# A nanobody against an MpsC domain protein

The target is the Na+-translocating membrane potential-generating system MpsC domain-containing protein from Chloroflexota.

Target sequence: MTKKTRSEMEDEFSKAMIRFEKDYFGRGSVEARTYILHDMILVRLRGILTPAEQTLAESREGMLMVKDTRRQLFETARPHLVEMVRQITGARMISLHSDMSTSSGERIVVLIVDTNLSNPG

Starting nanobody, numbered sequentially along the chain: QVQLVESGGGLVQAGGSLRLSCAASGSISSILLMGWYRQAPGKQRDFLAVIQNNGSARYADSVKGRFTISRDNAKNTAYLQMNSLKVEDTAVYYCAALVIEGGQLLYWGQGTQVTVSS

Folding the sequences together gives this model.
């Protein structure tokens, strides 16, 4: 049984979140950075709008719908995130928090888990 | 591939109503959003309305209160109910759909002419 370092879990989570973004949002490459802080997994995702989303975002109401749709898709994918946390860290996900910046398309995702991951044992 | 076919356009007197339909067909896995745009001669294509698969809708200010978007997910069809039509609403009306198919793709219909006479 192989124990993972905090840095290894952070790297794995960043890669997994990029695949997740591609699968659920159709986005190409994005930048993802993961920080594990005790029982929190913080993921900062930077990306550009897809060409389809760029067209929708030409109006204010279209941009708000893009944000709403991305939020809906993210919540629909919650079971995938639960399994990702379990597979990468071995911990159980307690809660999920996320929001997207309307100006940049940047997202912050915070996953709260049932164990302190900063000092894996 | 997804095809969108608009119908319901035509000639109507000012103050009248029309209902446009947009039927999606083809290799559809999931349609997330359906929307309506229009383009008058010499003008840019204007956003009108967009609706999610859960029924949540948003409208351009210029049509709010007069136009209503709806969808029937079982038929993969969106509708645009246009009331209190004005001469300024004369345009080609286009349906758009955002589809997940190995990625997000935006499909457009060929358009249907709406002409509002005084």
């Amino acid at each position: 049984m192989t124990k993972k370092t905090r840095s290894e879990m952070e790297d794995e989570f960043s890669k997994a979140m990029i695949r997740f973004e591609k699968d659920y949002f159709g986005r190409g490459s994005v930048e993802a950075r993961t920080y594990i802080l005790h029982d929190m997994i913080l993921v900062r995702l930077r990306g550009i709008l897809t060409p389809a989303e760029q067209t929708l975002a030409e109006s204010r109401e279209g941009m708000l719908m893009v944000k709403d749709t991305r939020r809906q898709l993210f919540e629909t994918a919650r079971p995938h995130l639960v399994e990702m946390v379990r597979q990468i860290t071995g911990a159980r996900m307690i809660s999920l928090h996320s929001d997207m910046s309307t100006s940049s398309g940047e997202r912050i995702v915070v996953l709260i888990v049932d164990t302190n991951l900063s000092n894996p044992g | 591939q997804v095809q969108l076919v608009e119908s319901g356009g035509g000639l109507v007197q000012a103050g009248g109503s029309l209902r446009l339909s947009c039927a999606a067909s083809g290799s559809i896995s999931s349609i997330l959003l359906m929307g309506w745009y229009r383009q008058a001669p010499g003008k840019q294509r204007d956003f009108l309305a967009v609706i999610q698969n859960n029924g949540s809708a948003r409208y351009a200010d210029s049509v709010k209160g007069r136009f209503t978007i709806s969808r029937d997910n079982a038929k993969n069809t969106a509708y645009l109910q246009m009331n209190s039509l004005k001469v300024e609403d004369t345009a080609v009306y286009y349906c758009a759909a955002l589809v997940i198919e190995g990625g997000q793709l935006l499909y457009w219909g060929q358009g249907t002419q709406v002409t509002v006479s005084s």

All structures and binding outcomes described here are computed, not measured.

## CDR1 and CDR3

The first round makes the changes L33R/S56I/G103Q, and predicted affinity sinks far below that of the starting design. In CDR1, the binder's L33 lies against target M65 and T69, while its S56 and G103 only graze the target. The variant cannot be placed reliably. A charged arginine may suit that largely nonpolar contact poorly, but its effect cannot be separated from the other changes. The starting design remains the current lead.

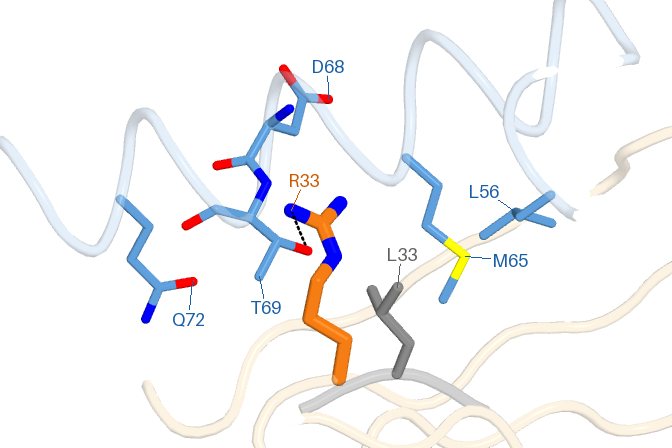
L33R beside target M65, D68 and T69, with the old side chain gray, the new one orange and target residues blue. These views use one predicted model apiece and draw its polar contacts as dashes; some don't hold up in repeat predictions, and the text doesn't count them.

The next round tries L106Y in CDR3. Versus the current lead, this variant is predicted to be a much weaker binder. The binder's L106 rests on target A52 and T55, and with tyrosine no dependable binding arrangement emerges. The larger, rigid ring may not fit against this stretch of helix, and leucine stays.

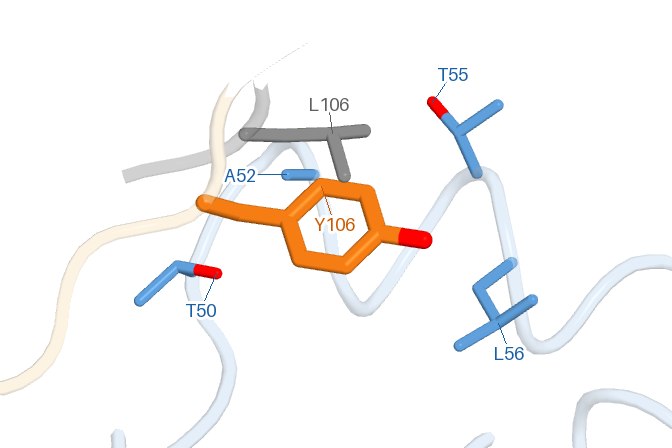
L106Y beside target T50, A52, T55 and L56.

Introducing L33S/L98H/L106G is expected to lower binding sharply. These binder leucines all supply packing: L33 on target M65 and T69, L98 on L56, and L106 on A52 and T55. The variant has no clear placement and is dropped. Serine, histidine and glycine plausibly remove too much hydrophobic surface, though the share of each is unknown.

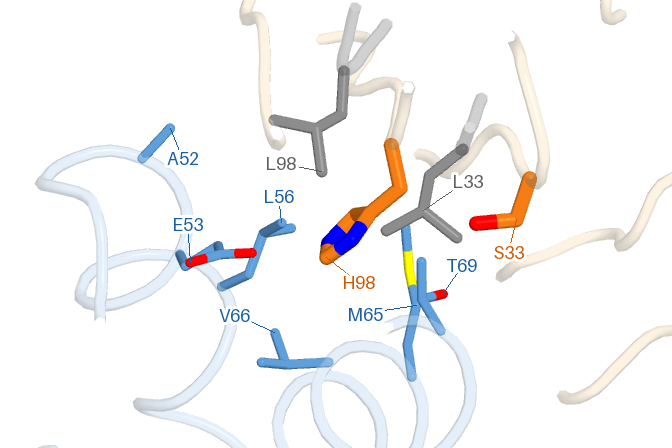
L98H and L33S with target A52, L56, M65 and T69.

The Q104D variant shows greatly reduced binding in the prediction. The binder's Q104 packs against target F25 and E53, and hydrogen bonds to E53 and the F25 backbone. The variant's contacts are uncertain, but aspartate is shorter, lacks the amide's hydrogen bond donor and would bring a negative charge toward E53. Any of these could explain the loss, and Q104 is retained.

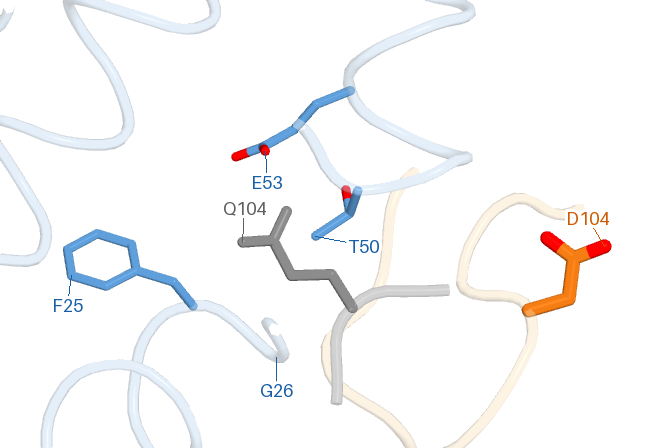
Q104D laid onto the earlier design's pose, with target F25, G26, T50 and E53.

With L33I, predicted affinity rises above that of the current lead. Isoleucine meets the same target residues as leucine, M65 and T69, and elsewhere the binder's L106 gains contact with target L56. Branching closer to the backbone may seat the interface more snugly while keeping it hydrophobic. L33I is carried forward.

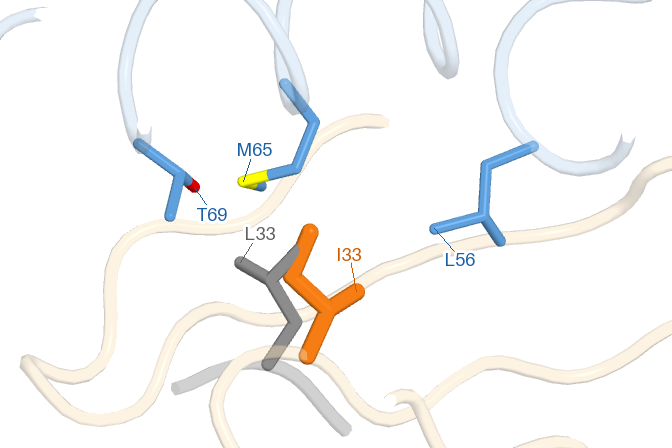
L33I beside target L56, M65 and T69.

## CDR2 and the surface around target M65

Versus the current lead, the R58G/G103M/L105G variant is predicted to bind far more weakly. The binder's R58 lies along target E61, L64 and M65 and forms salt bridges with E61 and D68, whereas its G103 and L105 make only glancing contact. No reliable complex is found, and the changes are discarded. Losing the arginine is a likely cause, although this round does not isolate it.

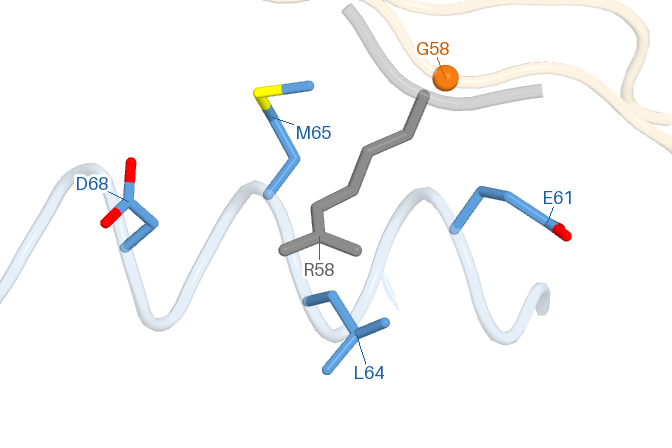
R58G with target E61, L64, M65 and D68.

Introducing Q52K is expected to lower binding severely. In the current lead, Q52 sits against target M65 and T69 and hydrogen bonds to T69 and Q72. The lysine variant finds no convincing placement and is not kept. An amide can both donate and accept hydrogen bonds, so a longer, charged side chain that only donates may be a poor substitute.

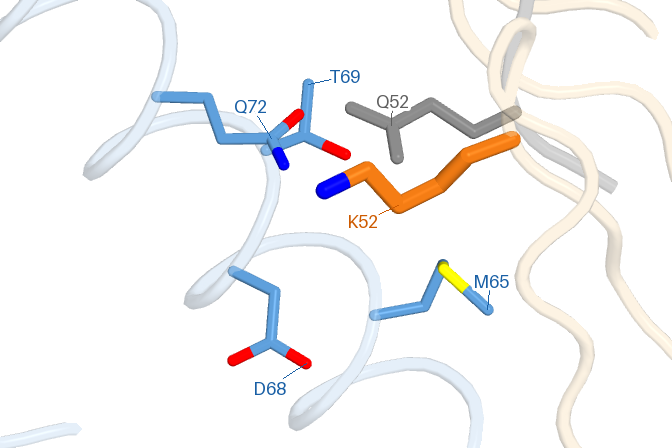
Q52K with target M65, D68, T69 and Q72.

The N54S variant shows essentially unchanged binding in the prediction. The hydrogen bond from binder N54 to target Q72 gives way to a faint contact, while binder Q52 gains a hydrogen bond to target D68. The two effects may cancel, or the original bond may be worth little. The current lead keeps N54.

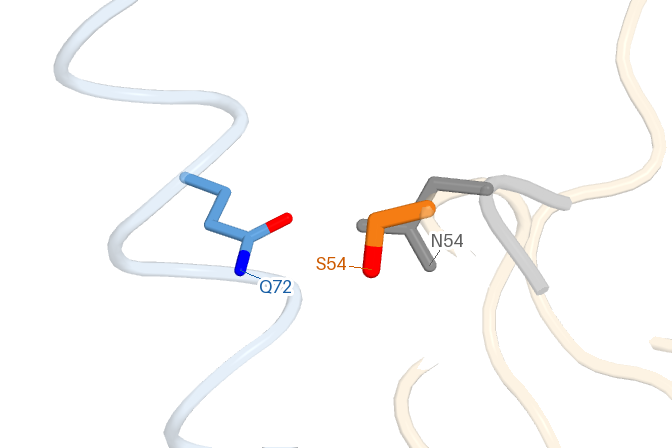
N54S beside target Q72.

The S30D/I33L/Q52K variant's computed affinity falls far below that of the current lead. The binder's S30 has no lasting contact with the target, I33L undoes the earlier gain at target M65 and T69, and Q52K again removes the amide that bonds to T69 and Q72. The variant cannot be positioned with confidence and is set aside. Given its effect alone, Q52K could be enough to explain this.

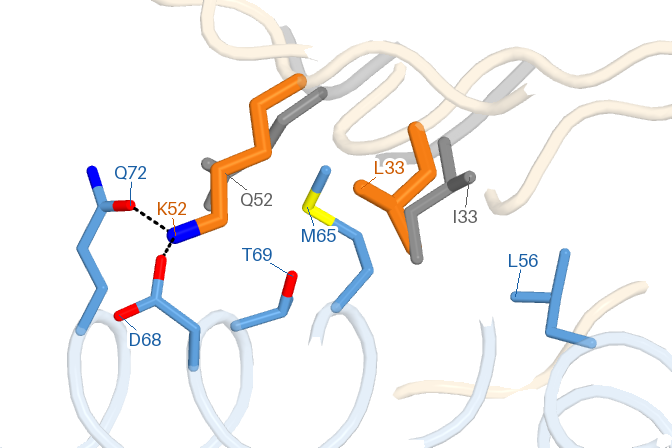
Q52K and I33L with target L56, M65, D68, T69 and Q72.

Next comes I33T, predicted to be a much weaker binder than the current lead. Threonine branches as isoleucine does, but it is smaller and would present a hydroxyl where the binder's I33 meets target M65 and T69. No trustworthy arrangement results, which suggests that the position needs nonpolar bulk and that branching alone is not enough. I33 stays.

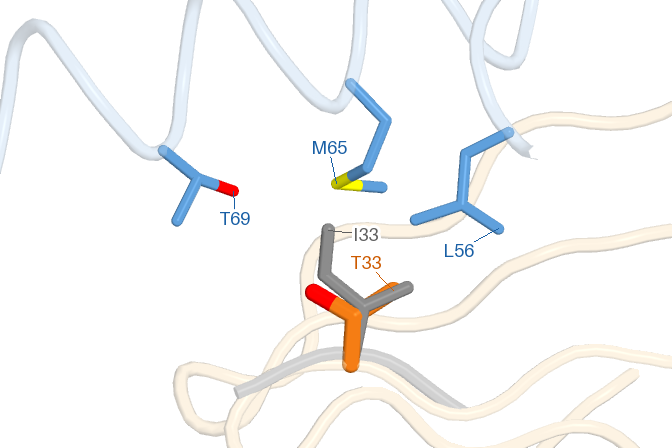
I33T laid onto the earlier design's pose, with target L56, M65 and T69.

Introducing S56R is expected to raise binding to the target. The binder's S56 only brushes target M65, and arginine brushes both M65 and D68. Such light contacts do not fully explain the gain, though a positive charge near the acidic D68 may help. The current lead now carries L33I/S56R.

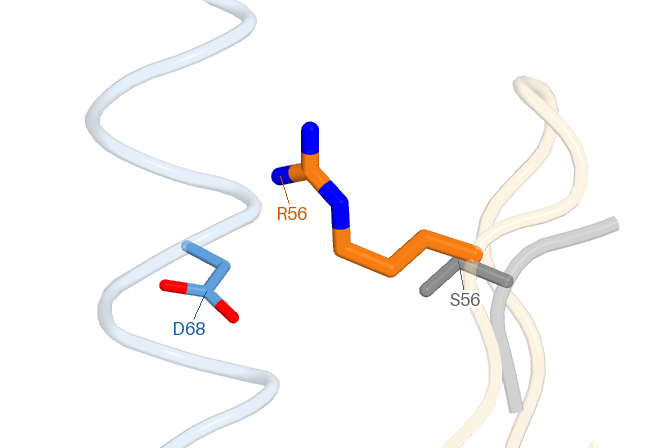
S56R beside target D68.

## CDR3 near target L56 and F25

The I33V/L98F/G103D variant shows sharply reduced binding in the prediction. In the current lead, I33 contacts target M65 and T69, L98 contacts A52 and L56, and G103 skims G26. The variant yields no clear complex and is dropped. Valine trims the packing, phenylalanine adds bulk, and aspartate puts a charge in place of a flexible glycine, but this round cannot tell which matters.

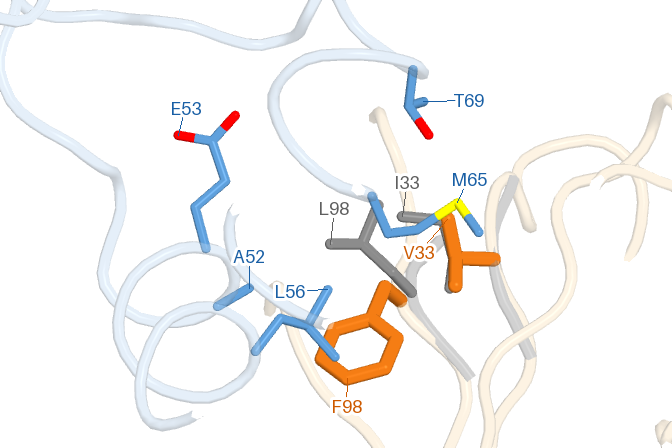
L98F and I33V laid onto the earlier design's pose, with target A52, L56, M65 and T69.

With L98R, predicted affinity drops far below that of the current lead. The binder's L98 nestles against the nonpolar target residues A52 and L56, and the arginine variant has no reliable placement. Burying a charge there probably costs more than the nearby target E53 can repay. The change is not kept.

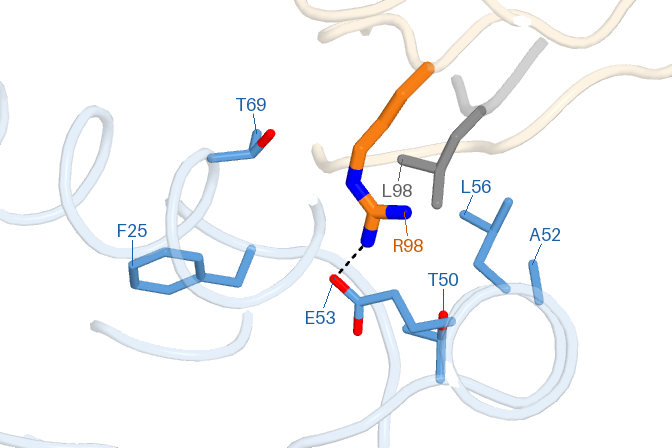
L98R with target F25, A52, E53 and L56.

Versus the current lead, the I100N variant is predicted to bind about equally well. The binder's I100 rests on target F25 at this stage, whereas asparagine only grazes Y24 and L73. Hydrogen bonds from binder N53 to target Q72 and from binder Q104 to the F25 backbone also disappear. These losses do not account for the level outcome, and the current lead keeps I100.

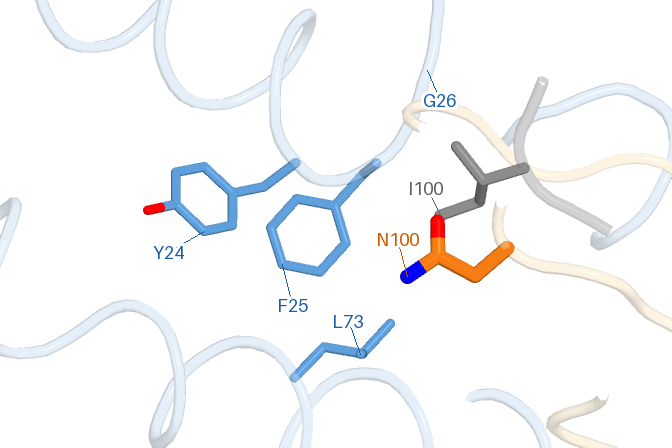
I100N with target Y24, F25, G26 and L73.

## CDR2 and CDR3 across the site

Introducing Q52N/N54G/L98F is expected to raise binding. The binder's N52 keeps the packing on target M65 and T69 and the hydrogen bond to T69, but not the bond to Q72, a residue that binder G54 hardly reaches. F98 retains target A52 and L56 and adds E53. Elsewhere, binder I100 gains target G26 and binder Q104 gains R27, while binder L106 loses L56.

The ring may fill its space better, or the smaller CDR2 residues may let that loop settle, but no single change can take the credit. The result does show that F98 can be accommodated, despite its earlier outcome alongside I33V and G103D. All three changes join the current lead.

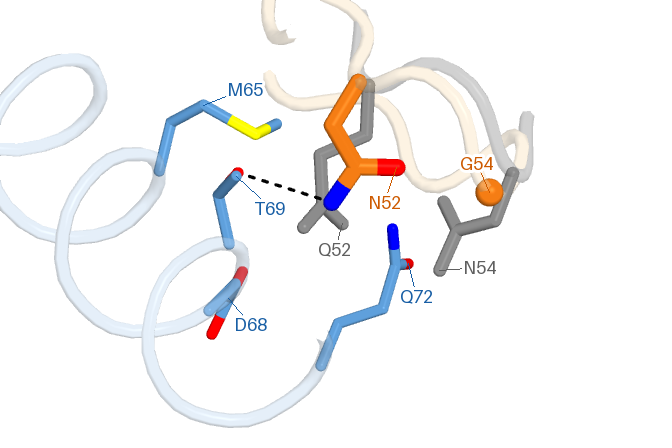
Q52N and N54G with target M65, D68, T69 and Q72.

The R56S variant shows reduced binding in the prediction. In the current lead, R56 now lies against target D68 and forms a salt bridge with it. Serine hydrogen bonds to target Q72 instead, while binder N53 loses its own bond to Q72, and binder Q104 loses its backbone bond to target G26 and its contact with R27. This reversal supports the value of a positive charge near D68, and R56 stays.

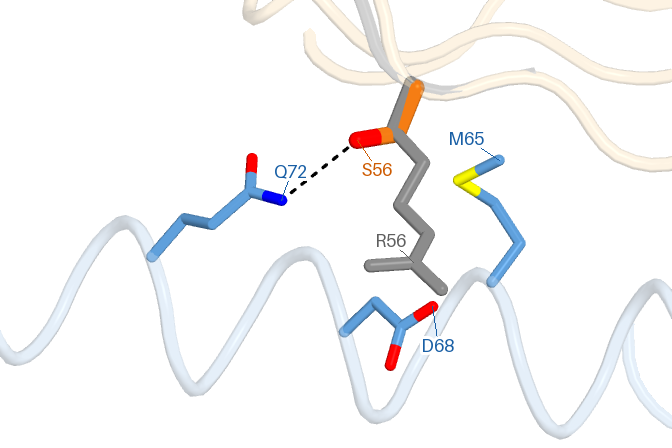
R56S with target M65, D68 and Q72.

The L105N variant's predicted affinity sinks below that of the current lead. Leucine and asparagine both make only slight contact with target A52, but the neighboring binder residue Q104 loses its backbone hydrogen bond to target G26 and its packing on R27. L105 may therefore help by holding CDR3 in shape, and it is retained.

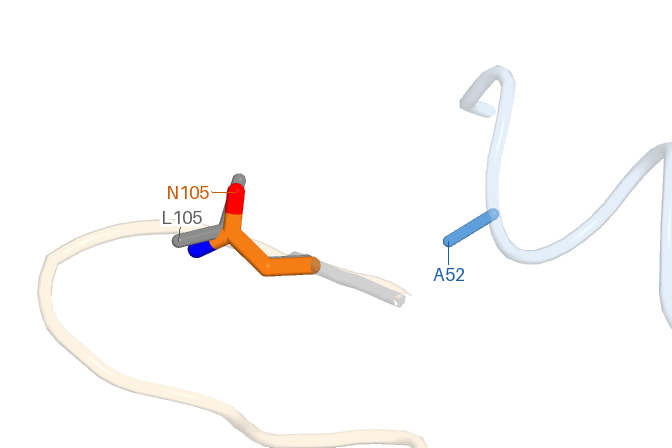
L105N beside target A52.

## The whole interface

The best design overall carries L33I/Q52N/N54G/S56R/L98F. It is predicted to bind far better than the starting nanobody, with moderate confidence in the modelled interface.

Final sequence: QVQLVESGGGLVQAGGSLRLSCAASGSISSILIMGWYRQAPGKQRDFLAVINNGGRARYADSVKGRFTISRDNAKNTAYLQMNSLKVEDTAVYYCAAFVIEGGQLLYWGQGTQVTVSS

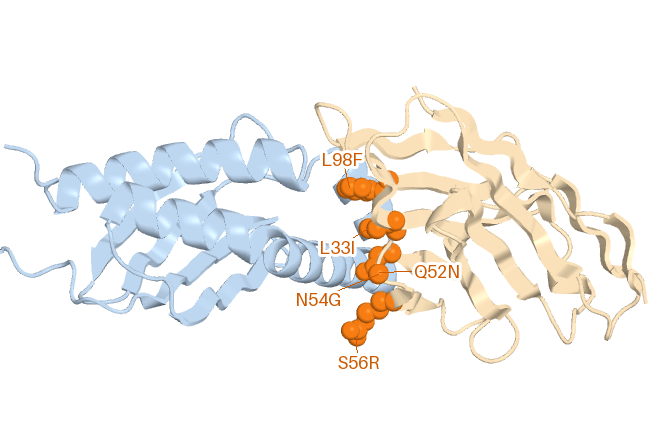
The final complex, with the target pale blue, the binder pale orange and side chains that differ from the start as orange spheres.

The predictions favor hydrophobic packing against the target's helices. At binder position 33, facing target M65 and T69, isoleucine does best of the residues tried. Position 98 takes leucine or, together with N52 and G54, phenylalanine against target A52 and L56. Leucine at 106 suits target A52 and T55.

Around that packing, they favor arginines at binder positions 56 and 58 for the acidic patch of target E61 and D68, with the more direct evidence for 56. Neutral amides suit position 52, which bonds to target T69, and position 104, where glutamine engages target E53 and the F25 to R27 stretch. Leucine at 105 appears to support this contact, while positions 54 and 100 tolerate the substitutions tried.

The changes to avoid in the binder, according to these predictions, are a polar residue at 33, lysine at 52, arginine at 98, aspartate at 104, asparagine at 105 and tyrosine at 106. Positive charge appears to help where it can reach the target's acidic residues without displacing nonpolar packing or a hydrogen-bonding amide.